The target is a dihydroneopterin aldolase/epimerase domain-containing protein from Helicobacter.

Target sequence: MPQSYEIVLENLSTQVIIGTLPSERERAQRVRIEAYICYERDGEAFLDYAQVRESIITHLQQARYYLLEEACDGVVAMLCARFPLITKLTLTLKKPDIFQDCCVGIRKSYP

Starting binder sequence: SPSPSERRVFEGLVRYMREATEEGSVSALRAFYRAVAVTFAEFPEEAREARRLFERLLPELLERLAQ

Modelled complex:
Amino acid sequence: MPQSYEIVLENLSTQVIIGTLPSERERAQRVRIEAYICYERDGEAFLDYAQVRESIITHLQQARYYLLEEACDGVVAMLCARFPLITKLTLTLKKPDIFQDCCVGIRKSYP
Amino acid sequence: SPSPSERRVFEGLVRYMREATEEGSVSALRAFYRAVAVTFAEFPEEAREARRLFERLLPELLERLAQ
Repeated sequence: MPQSYEIVLENLSTQVIIGTLPSERERAQRVRIEAYICYERDGEAFLDYAQVRESIITHLQQARYYLLEEACDGVVAMLCARFPLITKLTLTLKKPDIFQDCCVGIRKSYP
Repeated sequence: SPSPSERRVFEGLVRYMREATEEGSVSALRAFYRAVAVTFAEFPEEAREARRLFERLLPELLERLAQ
């Protein structure tokens, strides 16, 4: 009997190249990551949250996206392809350090 | 060369590129191509295949959007 679960990743941070400004292309900045990932467990198969976490970090560090929207699209696509147990996910990427008075970000839900 | 499971990941990401083109999204197509290119950076055959597809799909999409 399949069981449904949700991985909760909150307060994940890493340094990445992201953005369109010249300074952003040359210097990594902190990105805050939140992910809520639904999956169904089929027998012994499970979704390993440590692998999901590492995949997100590695991908963002390597991809050097320009727009947060593109980063959301790319990470969601990569996760869904790598982890076929995923049935639904919501990803939020934030740039906490670009404004002193707010934290901006982009959220994408799949499907 | 990629394992069978890695090849399945590649095919999934390529399918996302085609779907983004069909749905008319340049930003999604560009993001999915970047995802493939990054994920398969160490697999030259797969990287080349994805690049050729992107180079075909992007002009097709831009032409359609210009209507």

All structures and binding effects described here are predicted by computation, not measured in a laboratory.

## Proline at 16

Problem: What does proline in place of Tyr16 do in the binder's first helix?

Solution: The mutant is a far poorer predicted binder than the starting design. Tyr16 rests against the target's Ala77, whereas the mutant has no reliable placement on the target. Proline removes the aromatic ring and lacks the backbone NH that a helix needs, so both packing and fold may suffer.

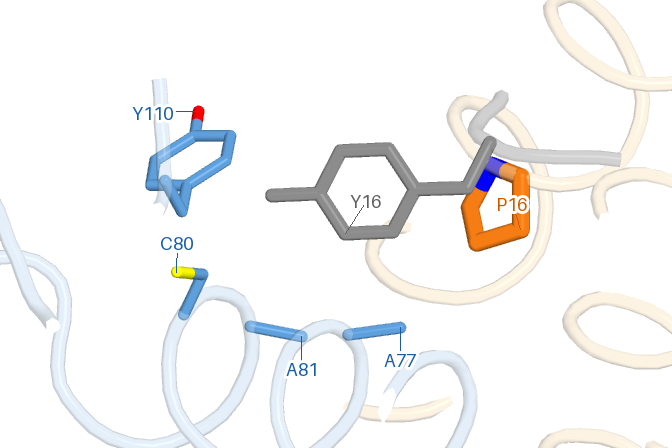
Proline in place of Tyr16, overlaid on the earlier pose near target Ala77, Cys80 and Ala81, with the old side chain gray, the new one orange and target residues blue. The close-ups each come from a single predicted structure, whose polar contacts are dashed; the description keeps to bonds found in a majority of the models.

## Glutamates at 34 and 38

Problem: How does the binder's second helix take glutamate in place of both Arg34 and Val38?

Solution: The pair is expected to reduce affinity sharply. Arg34 lies against the target's Ala63 and Tyr65, and Val38 against its His59, Gln62 and Ala63. With the glutamates, no dependable complex emerges. Partly burying negative charge is probably costly, though neither replacement can be blamed individually.

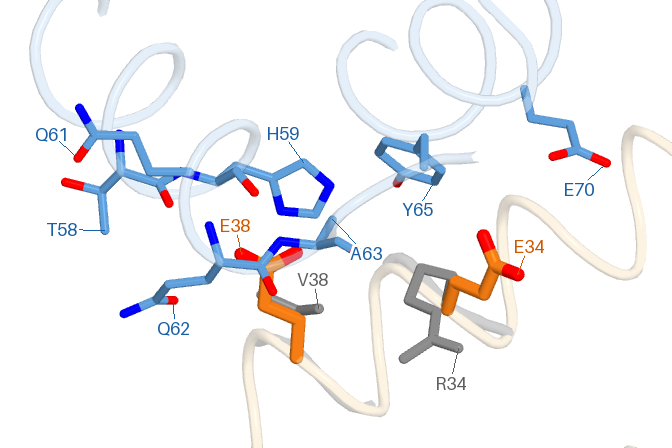
Glutamates in place of Arg34 and Val38, overlaid on the earlier pose near target His59, Gln62, Ala63 and Tyr65.

## Tyrosine at 32

Problem: What follows from tyrosine in place of Phe32, in the binder's second helix?

Solution: This mutant outperforms the starting design in silico and becomes the running best. Both rings meet the target's Asp73 and Ala77, so the contacts alone do not explain the gain. A hydroxyl may suit the polar surroundings of Asp73, but no new hydrogen bond is evident.

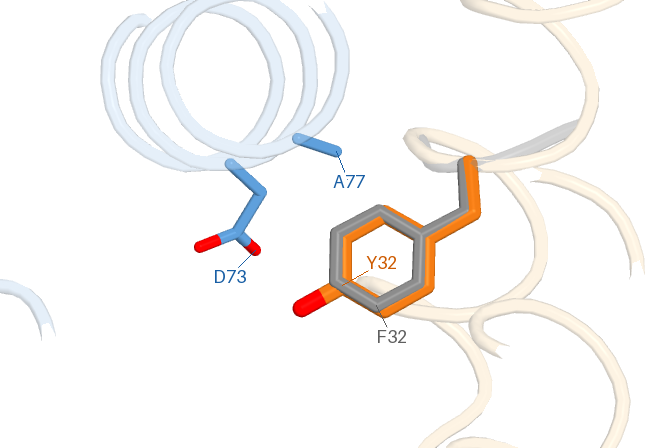
Tyrosine in place of Phe32, beside target Asp73 and Ala77.

## Histidine at 32

Problem: And with histidine in place of the binder's new Tyr32?

Solution: The mutant comes out far behind in the prediction. Tyrosine covers the target's Asp73 and Ala77, but histidine leaves the binding arrangement uncertain. Its smaller, more polar ring probably shields the alanine's methyl group less well than tyrosine or phenylalanine does.

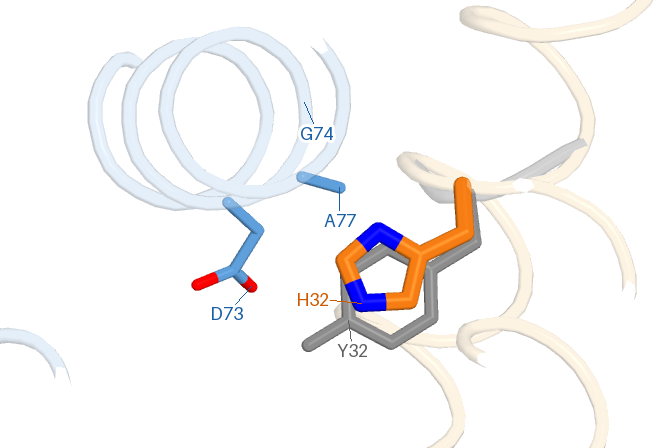
Histidine in place of Tyr32, near target Asp73, Gly74 and Ala77.

## Tryptophan at 31

Problem: One residue earlier in the binder, what comes of tryptophan in place of Ala31?

Solution: Affinity is expected to fall steeply. Ala31 sits against the target's Glu70, and the mutant finds no convincing way to dock. Where a methyl group already reaches the target helix, a bulky indole probably holds the two proteins apart.

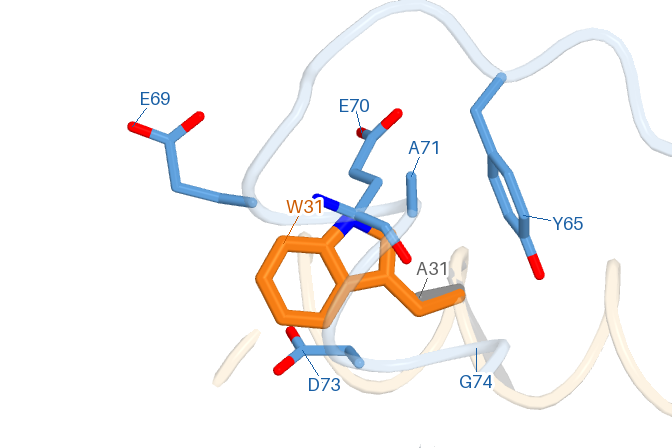
Tryptophan in place of Ala31, overlaid on the earlier pose near target Glu70, Asp73 and Gly74.

## Lysine at 8, glycine at 27

Problem: What happens with lysine in place of Arg8 in the binder's first helix, together with glycine in place of Ser27 in its second?

Solution: The pair is expected to enhance affinity, and both replacements enter the running best. Neither residue at position 8 keeps a steady hold on the target. Ser27 grazes the target's Glu70, while Gly27 brushes its Asp73. Such faint contacts do not explain the gain, and the credit cannot be divided.

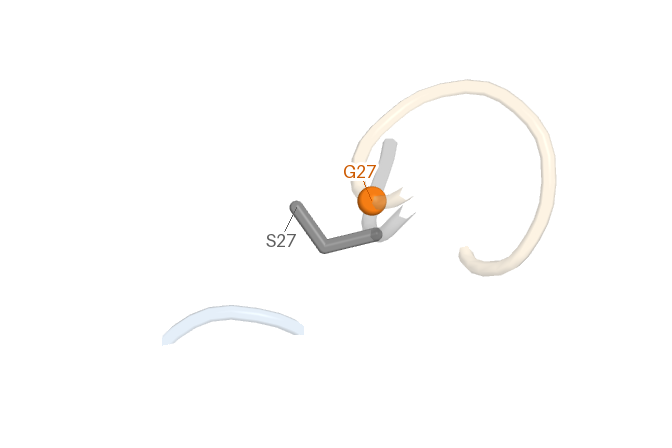
Glycine in place of Ser27, with no target residue close enough to draw.

## Valine at 35

Problem: How does valine in place of Ala35, in the binder's second helix, compare with the running best?

Solution: It underperforms badly in silico. Ala35 nestles against the target's Gly74, but with valine no trustworthy complex is found. Glycine has no side chain and lets a neighboring helix come very close, so valine's branches probably crowd the fit.

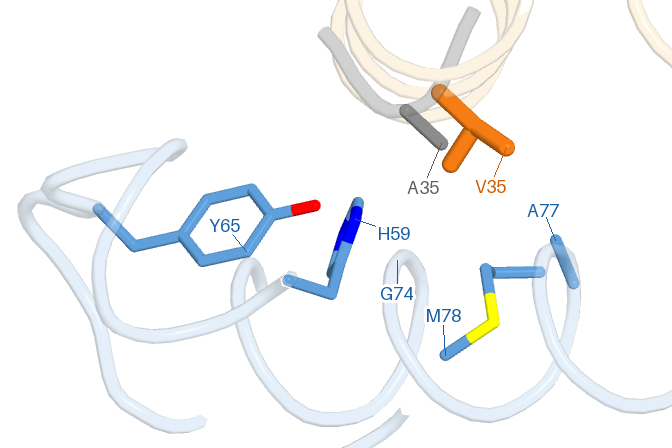
Valine in place of Ala35, near target Gly74, Ala77 and Met78.

## Serine at 31

Problem: What is the effect of serine in place of the binder's Ala31?

Solution: The mutant is a much poorer predicted binder. In the running best, Ala31 touches the target's Glu70 and Asp73; serine keeps only Glu70. The binder's Val9 also loses the target's Arg82, and its Tyr16 loses the target's Cys80. A hydroxyl may be hard to satisfy in this tight space. Together with the tryptophan result, this suggests a site that prefers something small and nonpolar.

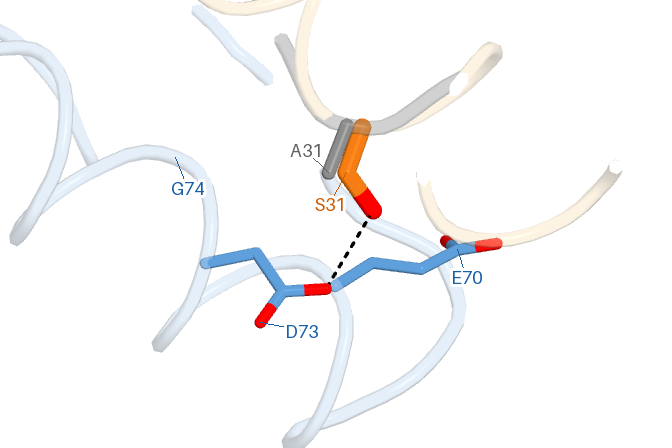
Serine in place of Ala31, near target Glu70, Asp73 and Gly74.

## Valine at 13

Problem: In the binder's first helix, what does valine in place of Leu13 bring?

Solution: It is expected to reduce affinity greatly. Leu13 spans the target's Ala77 and Ala81, whereas the mutant's position on the target is unresolved. Valine is also hydrophobic, but it is shorter and less comfortable in a helix, and it probably cannot fill the space above these small residues.

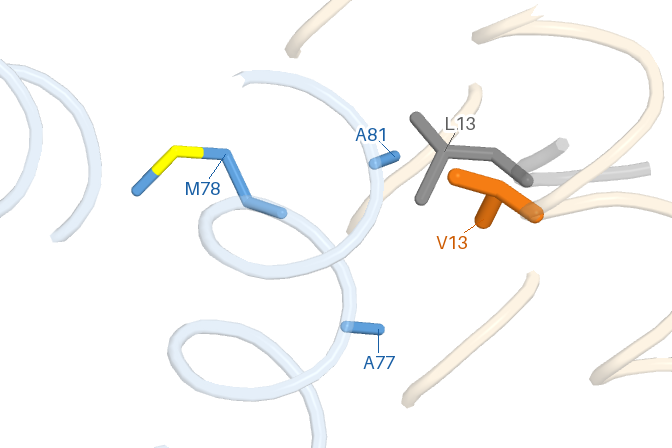
Valine in place of Leu13, near target Ala77, Met78 and Ala81.

## Isoleucine at 16

Problem: How does the binder fare with isoleucine in place of Tyr16?

Solution: It falls far behind in the prediction. Tyr16 now reaches the target's Ala77 and Cys80, while isoleucine makes no lasting contact, and the binder's Ala31 slips from the target's Asp73. Since proline also does poorly here, the position seems to need the reach and broad face of the ring.

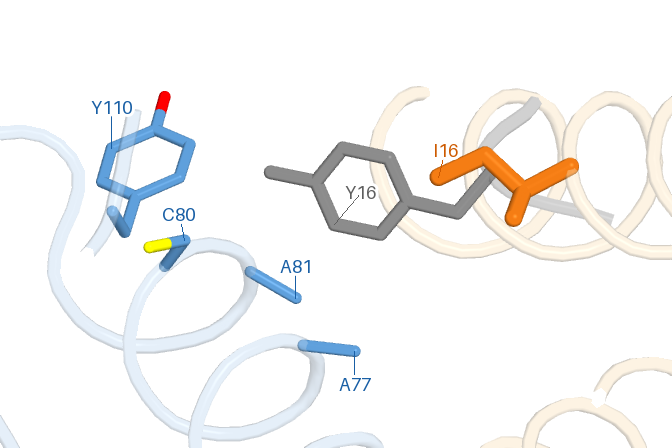
Isoleucine in place of Tyr16, near target Ala77, Cys80, Ala81 and Tyr110.

## Glycine at 19

Problem: Further along the binder's first helix, what about glycine in place of Glu19?

Solution: The mutant is a better predicted binder and takes over as the running best. Neither residue steadily engages the target. The binder's Tyr16 even loses the target's Cys80, and its Ala31 loses the target's Asp73, so those contacts appear dispensable. The contacts leave the improvement unexplained.

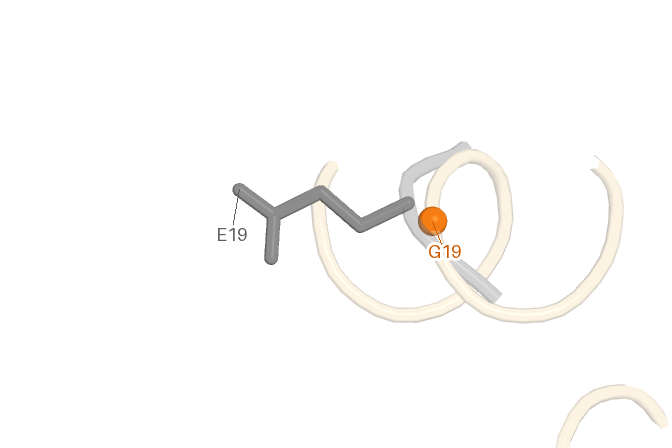
Glycine in place of Glu19, with no target residue close enough to draw.

## Tyrosine at 30

Problem: What changes with tyrosine in place of Arg30, in the binder's second helix?

Solution: Predicted affinity stays about level, and arginine remains. Arg30 forms a salt bridge with the target's Glu70 in the starting design but only skims it in the running best. Tyrosine leans on the target's Tyr66 and Glu70. Meanwhile, the binder's Ala31 regains the target's Asp73, and its Arg34 loses the target's Ala63. These gains and losses may cancel.

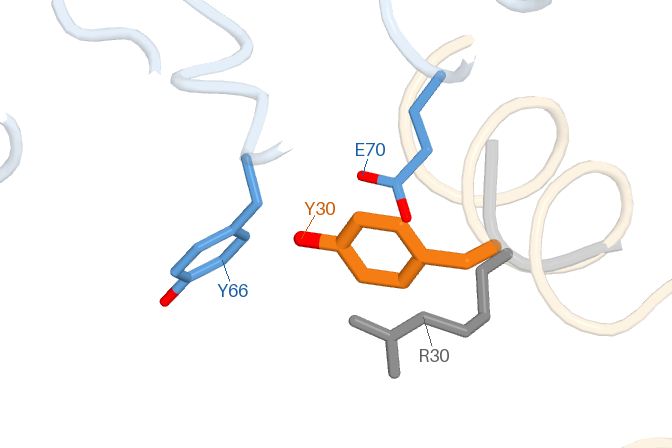
Tyrosine in place of Arg30, beside target Tyr66 and Glu70.

## Leucine at 38, lysine at 39

Problem: What results from leucine in place of Val38 and lysine in place of Thr39, both in the binder's second helix?

Solution: The mutant underperforms by a wide margin in silico. Val38 fits against the target's His59, Gln62 and Ala63, and Thr39 lightly touches its His59, Met78 and Arg82. After the change, the binder has no credible docking position. Leucine may be too long, or lysine may be repelled by Arg82; the pair cannot tell us which matters.

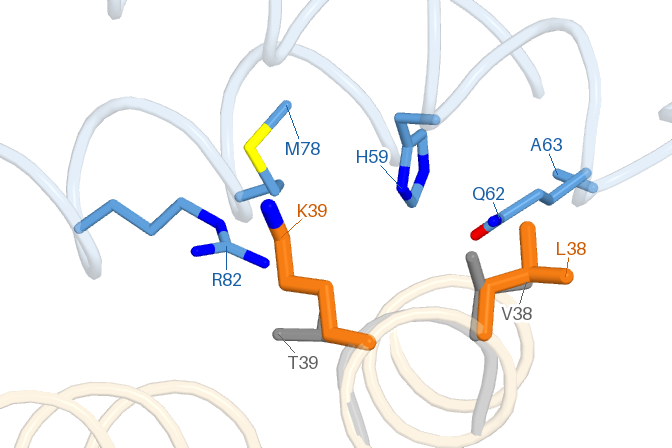
Leucine in place of Val38 and lysine in place of Thr39, overlaid on the earlier pose near target His59, Gln62, Ala63, Met78 and Arg82.

## Alanine at 12

Problem: What does alanine in place of Gly12 do in the binder's first helix?

Solution: This mutant comes out ahead in the prediction and is the new running best. Gly12 has no consistent contact, whereas alanine's methyl group meets the target's Ala81. It probably fills a small hydrophobic gap, and alanine's stronger preference for helices may help too.

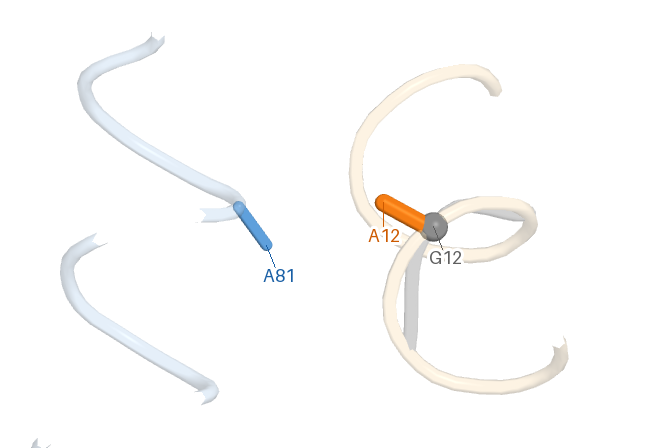
Alanine in place of Gly12, beside target Ala81.

## Valine at 34

Problem: How does valine in place of the binder's Arg34 perform?

Solution: The two designs are roughly tied in silico, and arginine is kept. Arg34 now lies along the target's Ala63 and Tyr65 and donates a hydrogen bond to the Ala63 backbone. Valine gives up that bond but touches the same residues. Nonpolar contact therefore seems sufficient here, even without the positive charge.

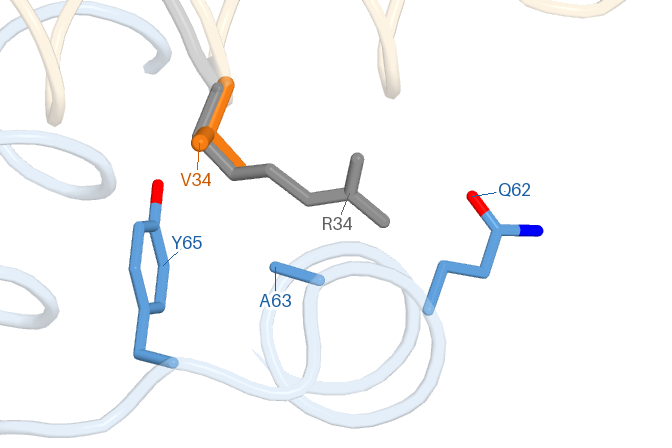
Valine in place of Arg34, near target Gln62, Ala63 and Tyr65.

## Aspartate at 42

Problem: In the loop after the binder's second helix, what follows from aspartate in place of Glu42?

Solution: Affinity is expected to be essentially unchanged, so the running best stands. Neither residue has a persistent target contact. Shortening the side chain while keeping its charge plausibly leaves the interface undisturbed.

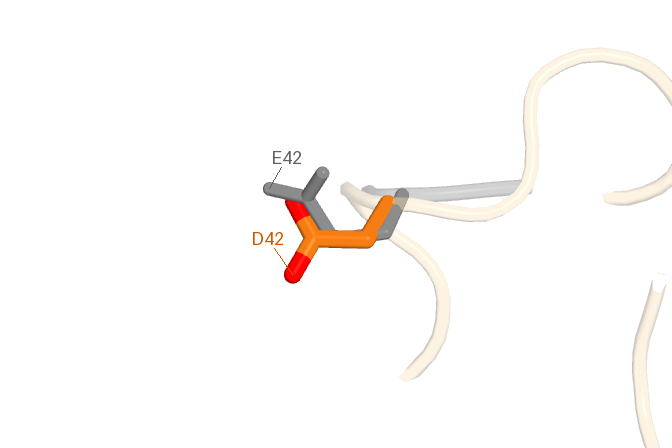
Aspartate in place of Glu42, with no target residue close enough to draw.

## Glutamate at 62

Problem: What comes of glutamate in place of Leu62, in the binder's third helix?

Solution: The prediction puts the mutant about even with the running best, which keeps its leucine. Neither side chain holds on to the target, which is probably why even a switch from hydrophobic to charged matters so little.

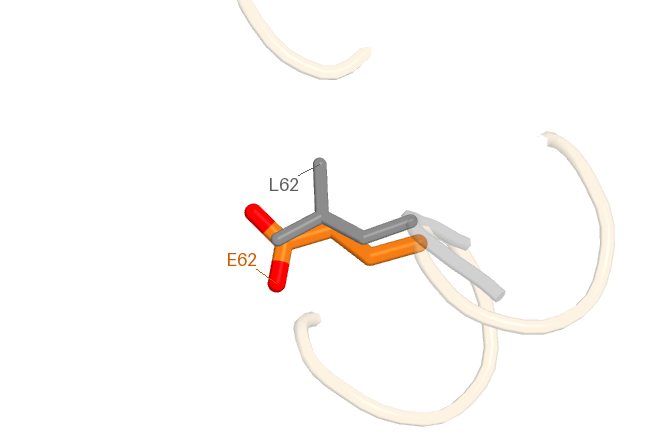
Glutamate in place of Leu62, with no target residue close enough to draw.

## Histidine at 35

Problem: What happens with histidine in place of the binder's Ala35?

Solution: The mutant is a far poorer predicted binder. Alanine fits closely over the target's Gly74, while histidine yields no well-defined complex. Valine and histidine differ in polarity but both exceed alanine in size, which points to lack of room as the likely cause.

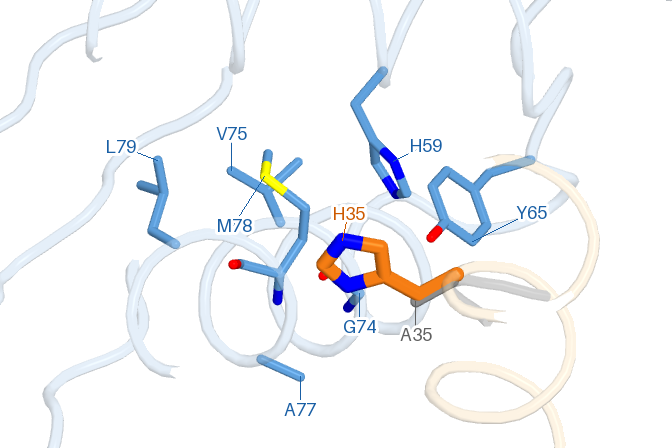
Histidine in place of Ala35, overlaid on the earlier pose near target Tyr65, Gly74 and Met78.

## What the target wants

The best design overall carries Lys8, Ala12, Gly19, Gly27 and Tyr32. It is a far better predicted binder than the starting design, and its interface is modelled with confidence.

Final binder sequence: SPSPSERKVFEALVRYMRGATEEGSVGALRAYYRAVAVTFAEFPEEAREARRLFERLLPELLERLAQ

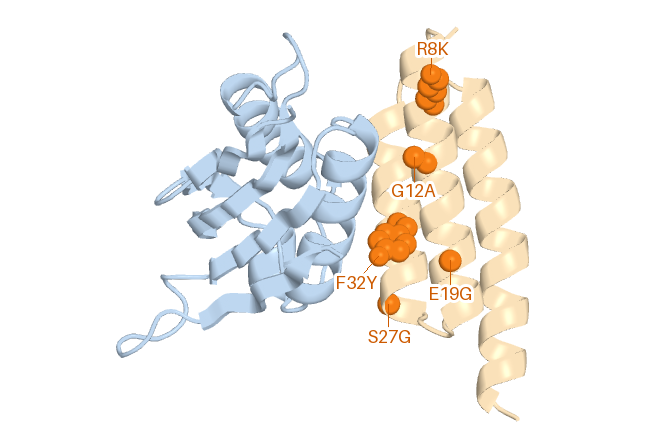
The final complex, with the target pale blue, the binder pale orange and side chains that differ from the start as orange spheres.

The predictions favor close, largely nonpolar packing along the target helix that runs through Glu70, Gly74, Ala77 and Ala81. From the binder's first helix, Val9 meets the target's Ala81 and Arg82, and alanine at 12 adds contact with Ala81. Leucine at 13 and tyrosine at 16 supply the reach to cover the target's Ala77.

In the binder's second helix, the predictions favor alanine at 31 and 35, facing the target's Glu70 and Gly74, and a six-membered aromatic ring at 32, preferably tyrosine. Position 34 accepts arginine or valine against the target's Ala63 and Tyr65. Val38, against the target's His59, Gln62 and Ala63, is worth retaining, although it is only tested in paired replacements. Binder positions 30, 42 and 62 tolerate the changes tried, while the gains from Gly19 and from Lys8 with Gly27 have no clear structural explanation.

The predictions disfavor added bulk at binder positions 31 and 35, serine at 31, histidine at 32, valine at 13, and proline or isoleucine at 16. They also count against glutamates at both 34 and 38, and against leucine at 38 combined with lysine at 39.